The starting design is a 125-residue nanobody that finds no well-defined position on its target, a bacterial FeoA family protein. All structures and binding outcomes here are computed, not measured.

Target sequence: MQPLHTIEEGASCQVQRIDGDTRFISRITSVGITPGCTIKVLRNKPFAPILVYSRDTVLAINKNEANRLLVKGDG

Starting nanobody: EVQLVESGGGVVQPGGSLRLSCAASGFTVSDYDMYWYRQAAGIERELIAYILDDGSIFYVDSVKGRFTISRDNSENTMYLQMNSLRAEDTGLYYCARVDPLDDDTFGSVADRSHWGQGTLVTVSS

Folding the sequences together gives this model.
Amino acid sequence: MQPLHTIEEGASCQVQRIDGDTRFISRITSVGITPGCTIKVLRNKPFAPILVYSRDTVLAINKNEANRLLVKGDG
Amino acid sequence: EVQLVESGGGVVQPGGSLRLSCAASGFTVSDYDMYWYRQAAGIERELIAYILDDGSIFYVDSVKGRFTISRDNSENTMYLQMNSLRAEDTGLYYCARVDPLDDDTFGSVADRSHWGQGTLVTVSS
């Protein structure tokens, strides 16, 4: 189980746990990121938000917030 | 002022081809992540392809192999070449420039974009 920002570009992963306060959890689940969902990392570059694709939606996530998404890689 | 103008839509038969253009002003196309979306009647806009500022390209499965995204920095224009068109490709096609993620910790790319007016593609026999 690892933070989202450690997943390579082009790889898919499954969300295992979301760490954060009630507001963060409410906001991120409202855009479709929930435990058990699969997301694909589209861009992961230094000093830039991570782009992910899930449920026909592209999300940009700041690296600090991506640390709150704990995932399991496809491997 | 940021402006995006889509063109190249029209009526085409199944199996036909169209080339859409997204002419940009007020910014340089290659400096931003650029997206193509489409919207059929009664349906939410759906992502079809993007080209990121670093040149990385993505296509959704339904268009992969049939559509090609590109850009021409000398014309400050993004393109979408659409081949082997099908009836389900009918819709209003939008290009979008993605705004930077400012004070938000995350957000949908669609909600943070500048959009054009759209160009209509109709695939019918």

Residues are numbered sequentially along each chain, not by an antibody scheme. Mutations are always in the binder, and each design is built on and compared with the running best, initially the starting nanobody.

Q: What does F58Y/F106V/V109M, spanning the CDR2 and CDR3 loops, do?

A: Predicted binding is weaker, so the mutations are dropped. Neither version docks reliably, leaving no contacts to explain why.

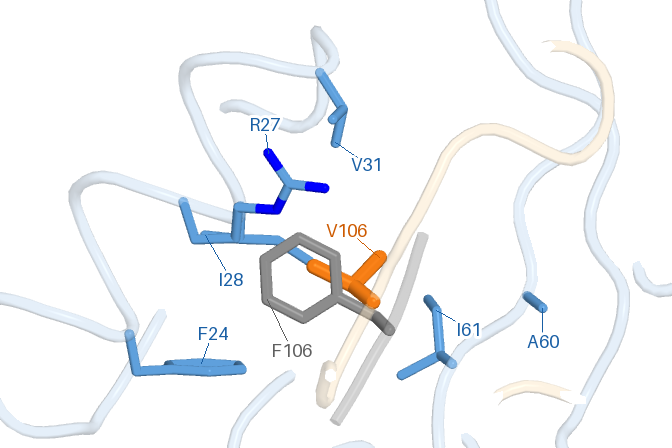
F106V near target Arg27, Ile28 and Val31, with the old side chain gray, the new one orange and target residues blue. Only one of the repeated predictions is pictured each time, with dashes for its possible hydrogen bonds; the text counts only contacts that most of the models share.

Q: How does D33M/F58L/G107M, one mutation in each CDR, fare?

A: It is predicted to be tolerated, with little change, and the starting design stays. Met33 lies against target Arg43 and Leu51, Leu58 meets target Leu42 and Tyr53, and Met107 forms a backbone hydrogen bond with target Ala60. These contacts bring no clear gain.

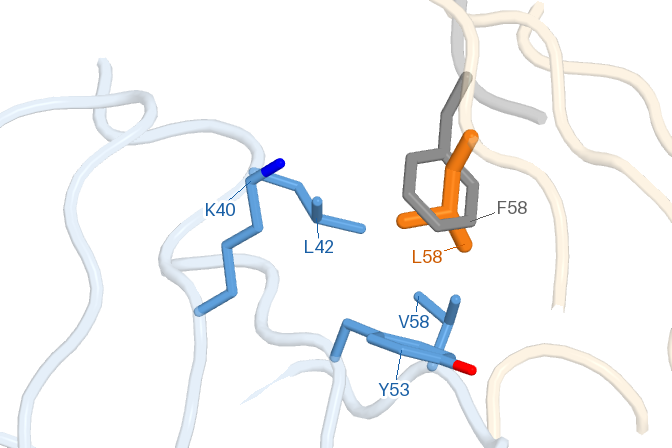
F58L beside target Lys40, Leu42 and Tyr53.

Q: What follows from L52F/A110S, in CDR2 and CDR3?

A: Predicted binding is far stronger, making this the running best. The nanobody now has a defined position, with Phe52 against target Leu42 and Arg43, while Ser110 makes no lasting contact. An aromatic ring suits leucine and arginine's long side chain, so Phe52 is the likelier contributor, although neither mutation is tested alone.

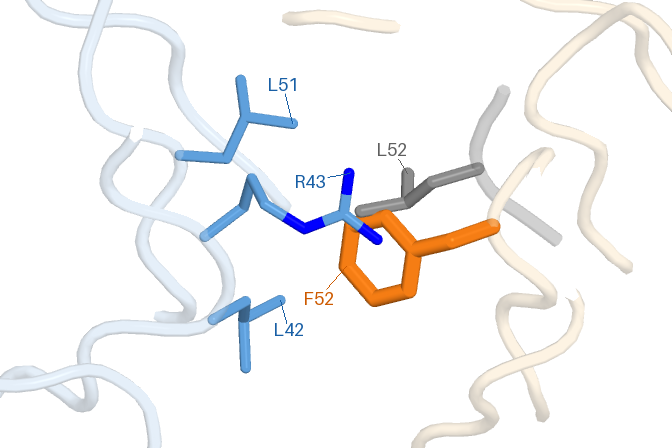
L52F beside target Leu42, Arg43 and Leu51.

Q: What is the effect of D33S/F52M/D103Y, across all three CDRs?

A: It is expected to hurt and is discarded. Met52 retains target Leu42 and Arg43, Tyr103 settles against target Phe47 where aspartate only brushed it, and position 33 remains marginal. However, binder framework residue Leu47 loses target Val58. That loss, or the missing ring at 52, may outweigh the new packing.

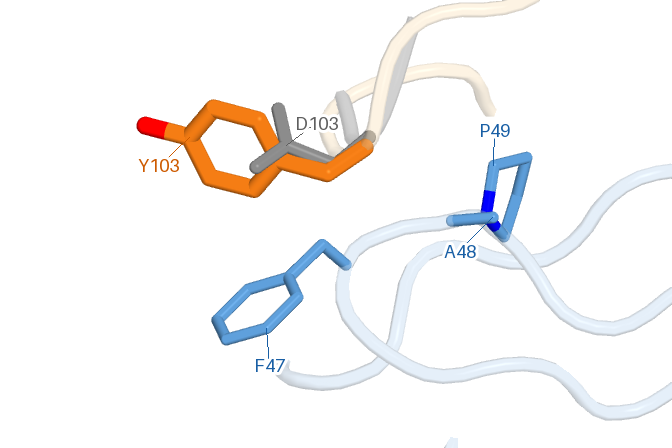
D103Y near target Phe47, Ala48 and Pro49.

Q: How does CDR3 respond to T105S/F106V/S108T?

A: The design is less likely to bind, by the model. Thr105 rested on target Ala60 and shared a backbone hydrogen bond with target Asn62, whereas serine only grazes them. Val106 keeps target Arg27, Ile28 and Ile61 but loses Glu65. Thr108 gains packing with target Val31 and Leu59, apparently too little to compensate.

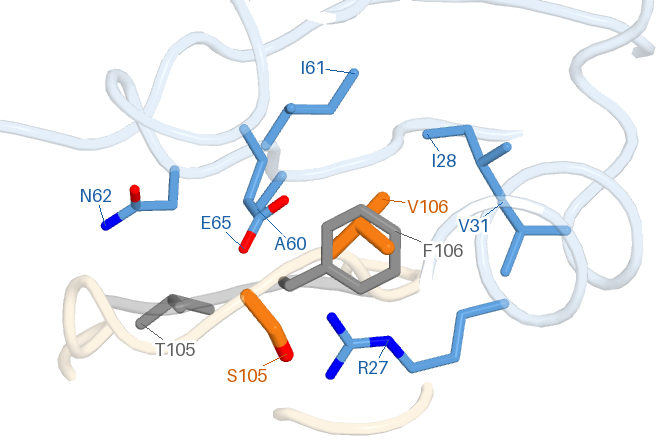
F106V and T105S among target Arg27, Ala60, Asn62 and Glu65.

Q: What happens with D54E/F58R/F106Y, in CDR2 and CDR3?

A: The set is predicted to be severely damaging, and reliable docking disappears. Previously, Asp54 formed a salt bridge with target Arg43, Phe58 covered target Lys40, Leu42 and Tyr53, and Phe106 lay against the target's helices. Added polarity may suit the phenylalanine sites poorly, but no single mutation can be blamed.

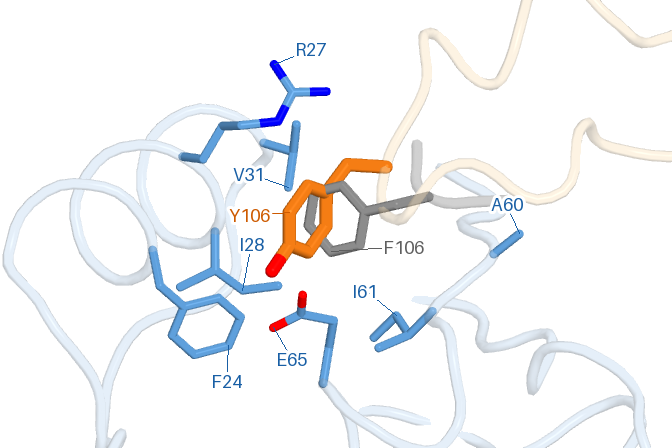
F106Y among target Phe24, Arg27, Ile28 and Ile61.

Q: Where does D102P/D103E/R112Y, all in CDR3, lead?

A: Predicted binding is stronger, and all three mutations carry forward. Glu103, one methylene longer than aspartate, now rests against the ring of target Phe47, and binder Ser108 gains a hydrogen bond to target Thr57. Position 102 still only skims target Pro49, and 112 has no stable contact either way. Longer reach and a stiffer loop are plausible explanations.

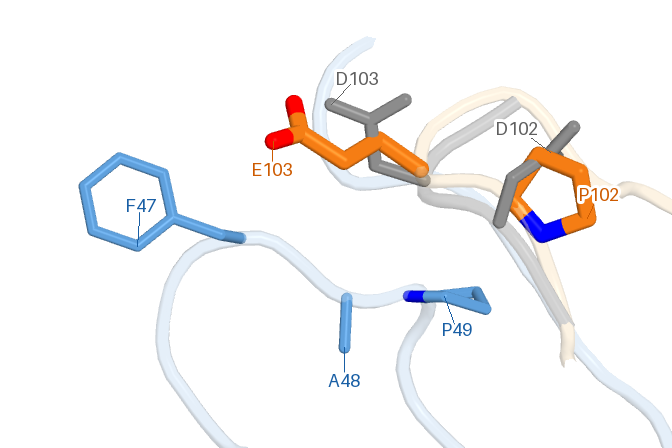
D103E and D102P beside target Phe47, Ala48 and Pro49.

Q: What does F58M/E103Q, in CDR2 and CDR3, do?

A: The pair is expected to hurt. Met58 keeps target Leu42 and Tyr53 but loses Lys40, and Gln103 leaves target Phe47. Other contacts shift: binder Leu101 gains target Ala60 and Ile61, while binder Leu47 loses target Val58. The rearrangement seems not to repay the losses.

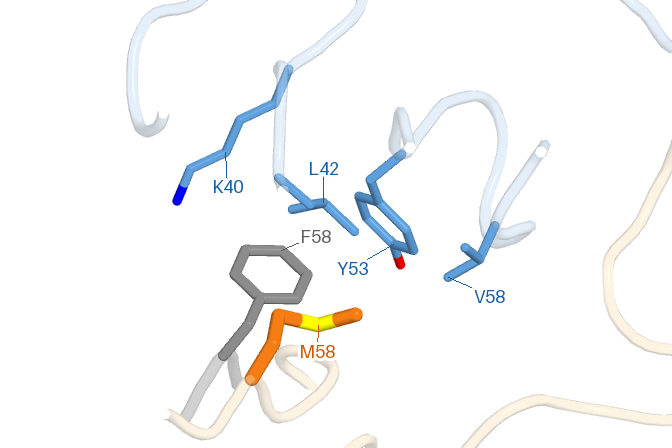
F58M beside target Lys40, Leu42 and Tyr53.

Q: How does Y50K/E103R/D104N, in the same loops, compare?

A: Predicted binding is far weaker, with no dependable placement. Tyr50 had rested on target Val58 and Glu103 on target Phe47, while Asp104 made a backbone hydrogen bond to target Asn62. Each mutation makes the binder more positive, which may be unwelcome at a site containing several lysines and arginines.

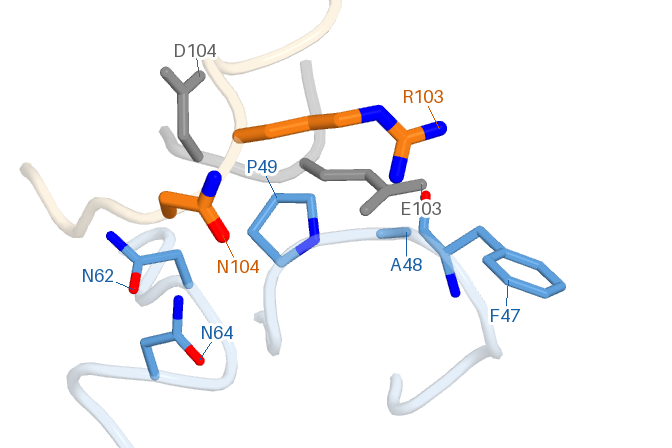
E103R and D104N, overlaid on the earlier design's pose, near target Phe47, Pro49 and Asn62.

Q: What comes of L101Y/D104T in CDR3?

A: By the model, this design is less likely to bind. Tyr101 keeps leucine's contact with target Pro49 and adds target Leu51 and Ala60. But Thr104 loses the hydrogen bond to target Asn62, and binder Glu103 comes off target Phe47, suggesting a disturbed loop.

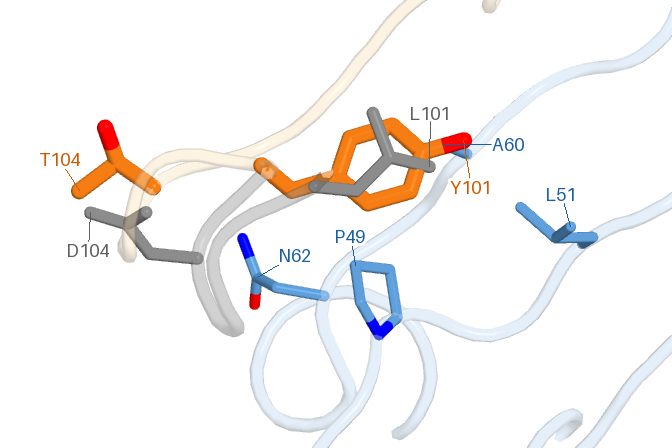
L101Y and D104T near target Pro49, Leu51, Ala60 and Asn62.

Q: What about S56G/E103D/S108A, in CDR2 and CDR3?

A: These mutations are predicted to be damaging. The shorter Asp103 only brushes target Phe47, and Ala108 loses serine's hydrogen bond to target Thr57. Position 56 has no persistent contact either way, so the CDR3 losses are the likelier cause.

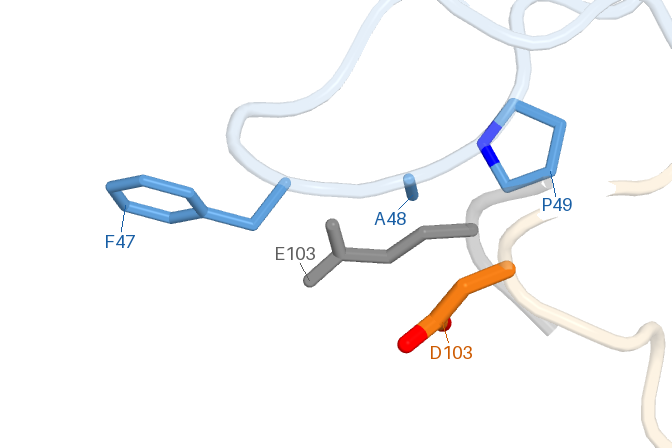
E103D beside target Phe47, Ala48 and Pro49.

Q: How does I57T/T105S/F106V, again in CDR2 and CDR3, fare?

A: Predicted binding is weaker. Ser105 keeps its hydrogen bonds with target Asn62 but loses target Ala60, and Val106 gives up target Ile28, Val31 and Ile61. Position 57 makes no regular contact before or after. The smaller CDR3 side chains probably leave hydrophobic surface uncovered.

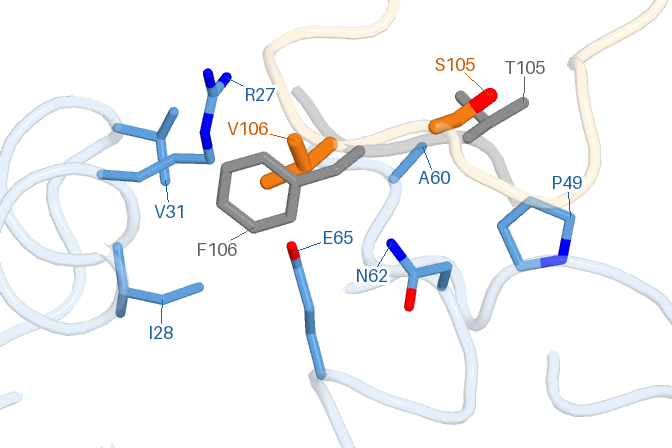
F106V and T105S among target Ile28, Val31, Ala60 and Asn62.

Q: What results from Y50V/D99G/S108P, in CDR2 and CDR3?

A: It is predicted to be advantageous and becomes the running best. Pro108 trades the hydrogen bond with target Thr57 for nonpolar contact with target Leu59. Val50 releases target Val58, which binder Tyr35 takes up, and position 99 still has no stable contact. Proline may also steady the loop, though its share is not isolated.

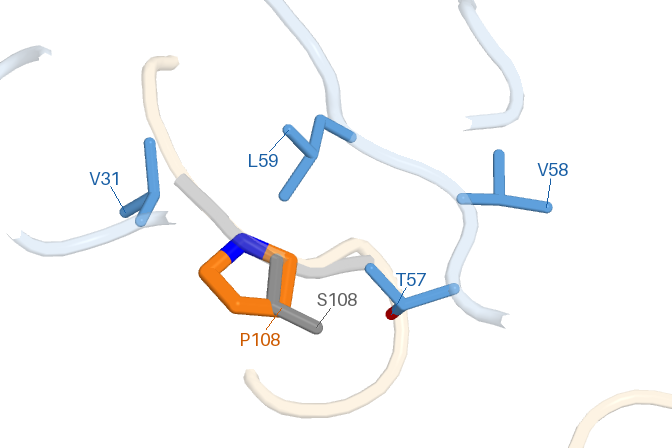
S108P near target Val31, Thr57 and Leu59.

Q: What does L101M/P102F/F106W do in CDR3?

A: It is expected to hurt badly. Met101 adds target Leu51, Phe102 merely skims the target's loop, Trp106 exchanges target Glu65 for Ile61, and binder Thr105 loses its packing against target Ala60. These modest shifts do not explain so large a drop, although crowding or lost rigidity might.

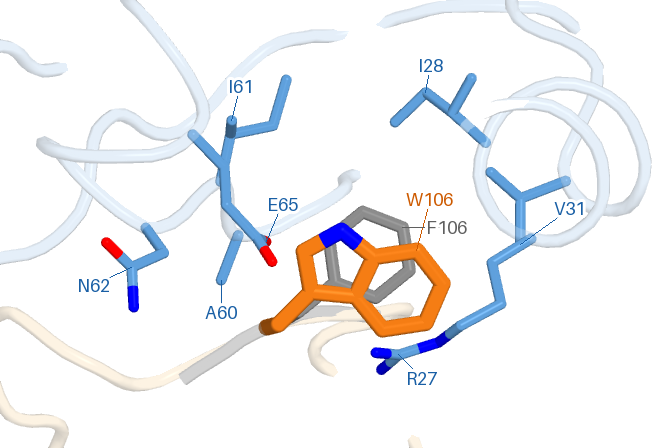
F106W among target Arg27, Ile28, Val31 and Ile61.

Q: How does E103D/P108A, also in CDR3, compare?

A: The model makes it less likely to bind. Glu103 lay against target Phe47 and Ala48, and Pro108 against target Leu59, but their smaller replacements make only glancing contacts. Binder Leu101 also loses target Pro49. An extra hydrogen bond from binder Thr105 to target Asn62 apparently cannot compensate.

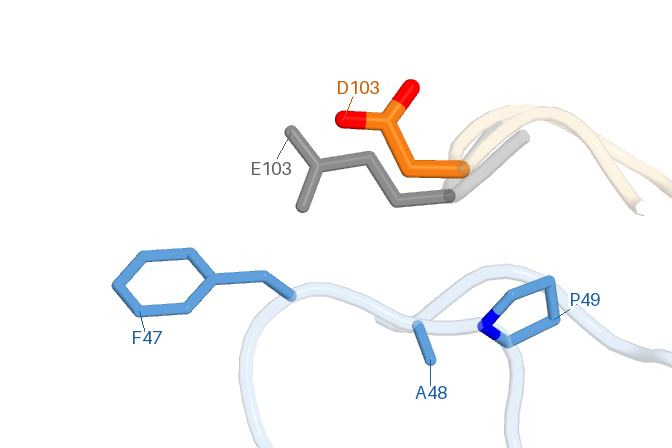
E103D near target Phe47, Ala48 and Pro49.

Q: What is the effect of F58E/E103T/P108N, in CDR2 and CDR3?

A: Predicted binding is weaker. Glu58 forms a salt bridge with target Lys40 but loses target Tyr53, and Thr103 only grazes target Phe47 and Ala48. Asn108 keeps target Leu59 and hydrogen-bonds to target Thr57. The new polar bonds, which compete with water, seem worth less than the lost packing.

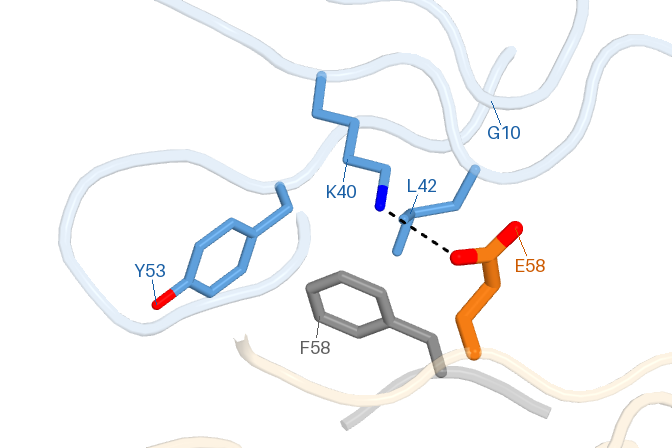
F58E beside target Lys40, Leu42 and Tyr53.

The best design overall carries Y50V/L52F/D99G/D102P/D103E/S108P/A110S/R112Y. Its predicted binding is far stronger than the starting nanobody's, and its interface is confidently modelled.

Final sequence: EVQLVESGGGVVQPGGSLRLSCAASGFTVSDYDMYWYRQAAGIERELIAVIFDDGSIFYVDSVKGRFTISRDNSENTMYLQMNSLRAEDTGLYYCARVGPLPEDTFGPVSDYSHWGQGTLVTVSS

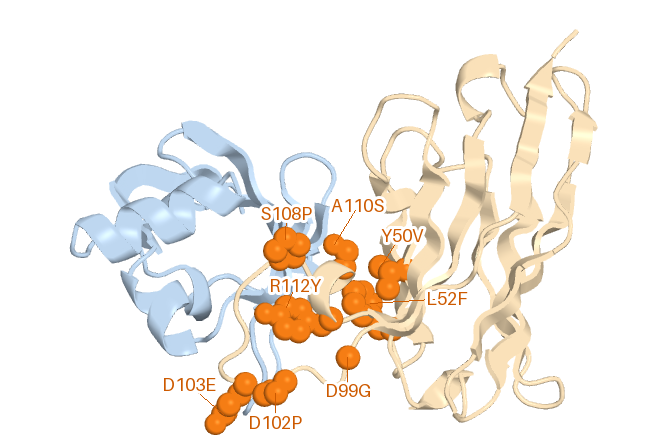
The final complex, with the target pale blue, the binder pale orange and side chains that differ from the start as orange spheres.

The predictions favor aromatic cover for the target's strands: binder Phe52 on target Leu42 and Arg43, and binder Phe58 on target Lys40, Leu42 and Tyr53. Binder Tyr35, Leu47 and Val60 extend this packing over the patch formed by target Tyr53 and Val58, while the binder's acidic Asp33 and Asp53 pair with target Arg43.

They also favor a CDR3 held by backbone hydrogen bonds, from binder positions 104 and 105 to target Asn62, 107 to target Ala60, and 109 to target Val58. Its preferred side chains are a glutamate at 103 long enough to reach target Phe47, threonine at 105 against target Pro49 and Ala60, phenylalanine at 106 against the target's helices, and proline at 108 on target Leu59.

Designs that shorten residue 103, replace Phe106, add several positive charges or trade packing for polar bonds are predicted to bind less well. Since every mutation came with others, these preferences remain inferences from combinations.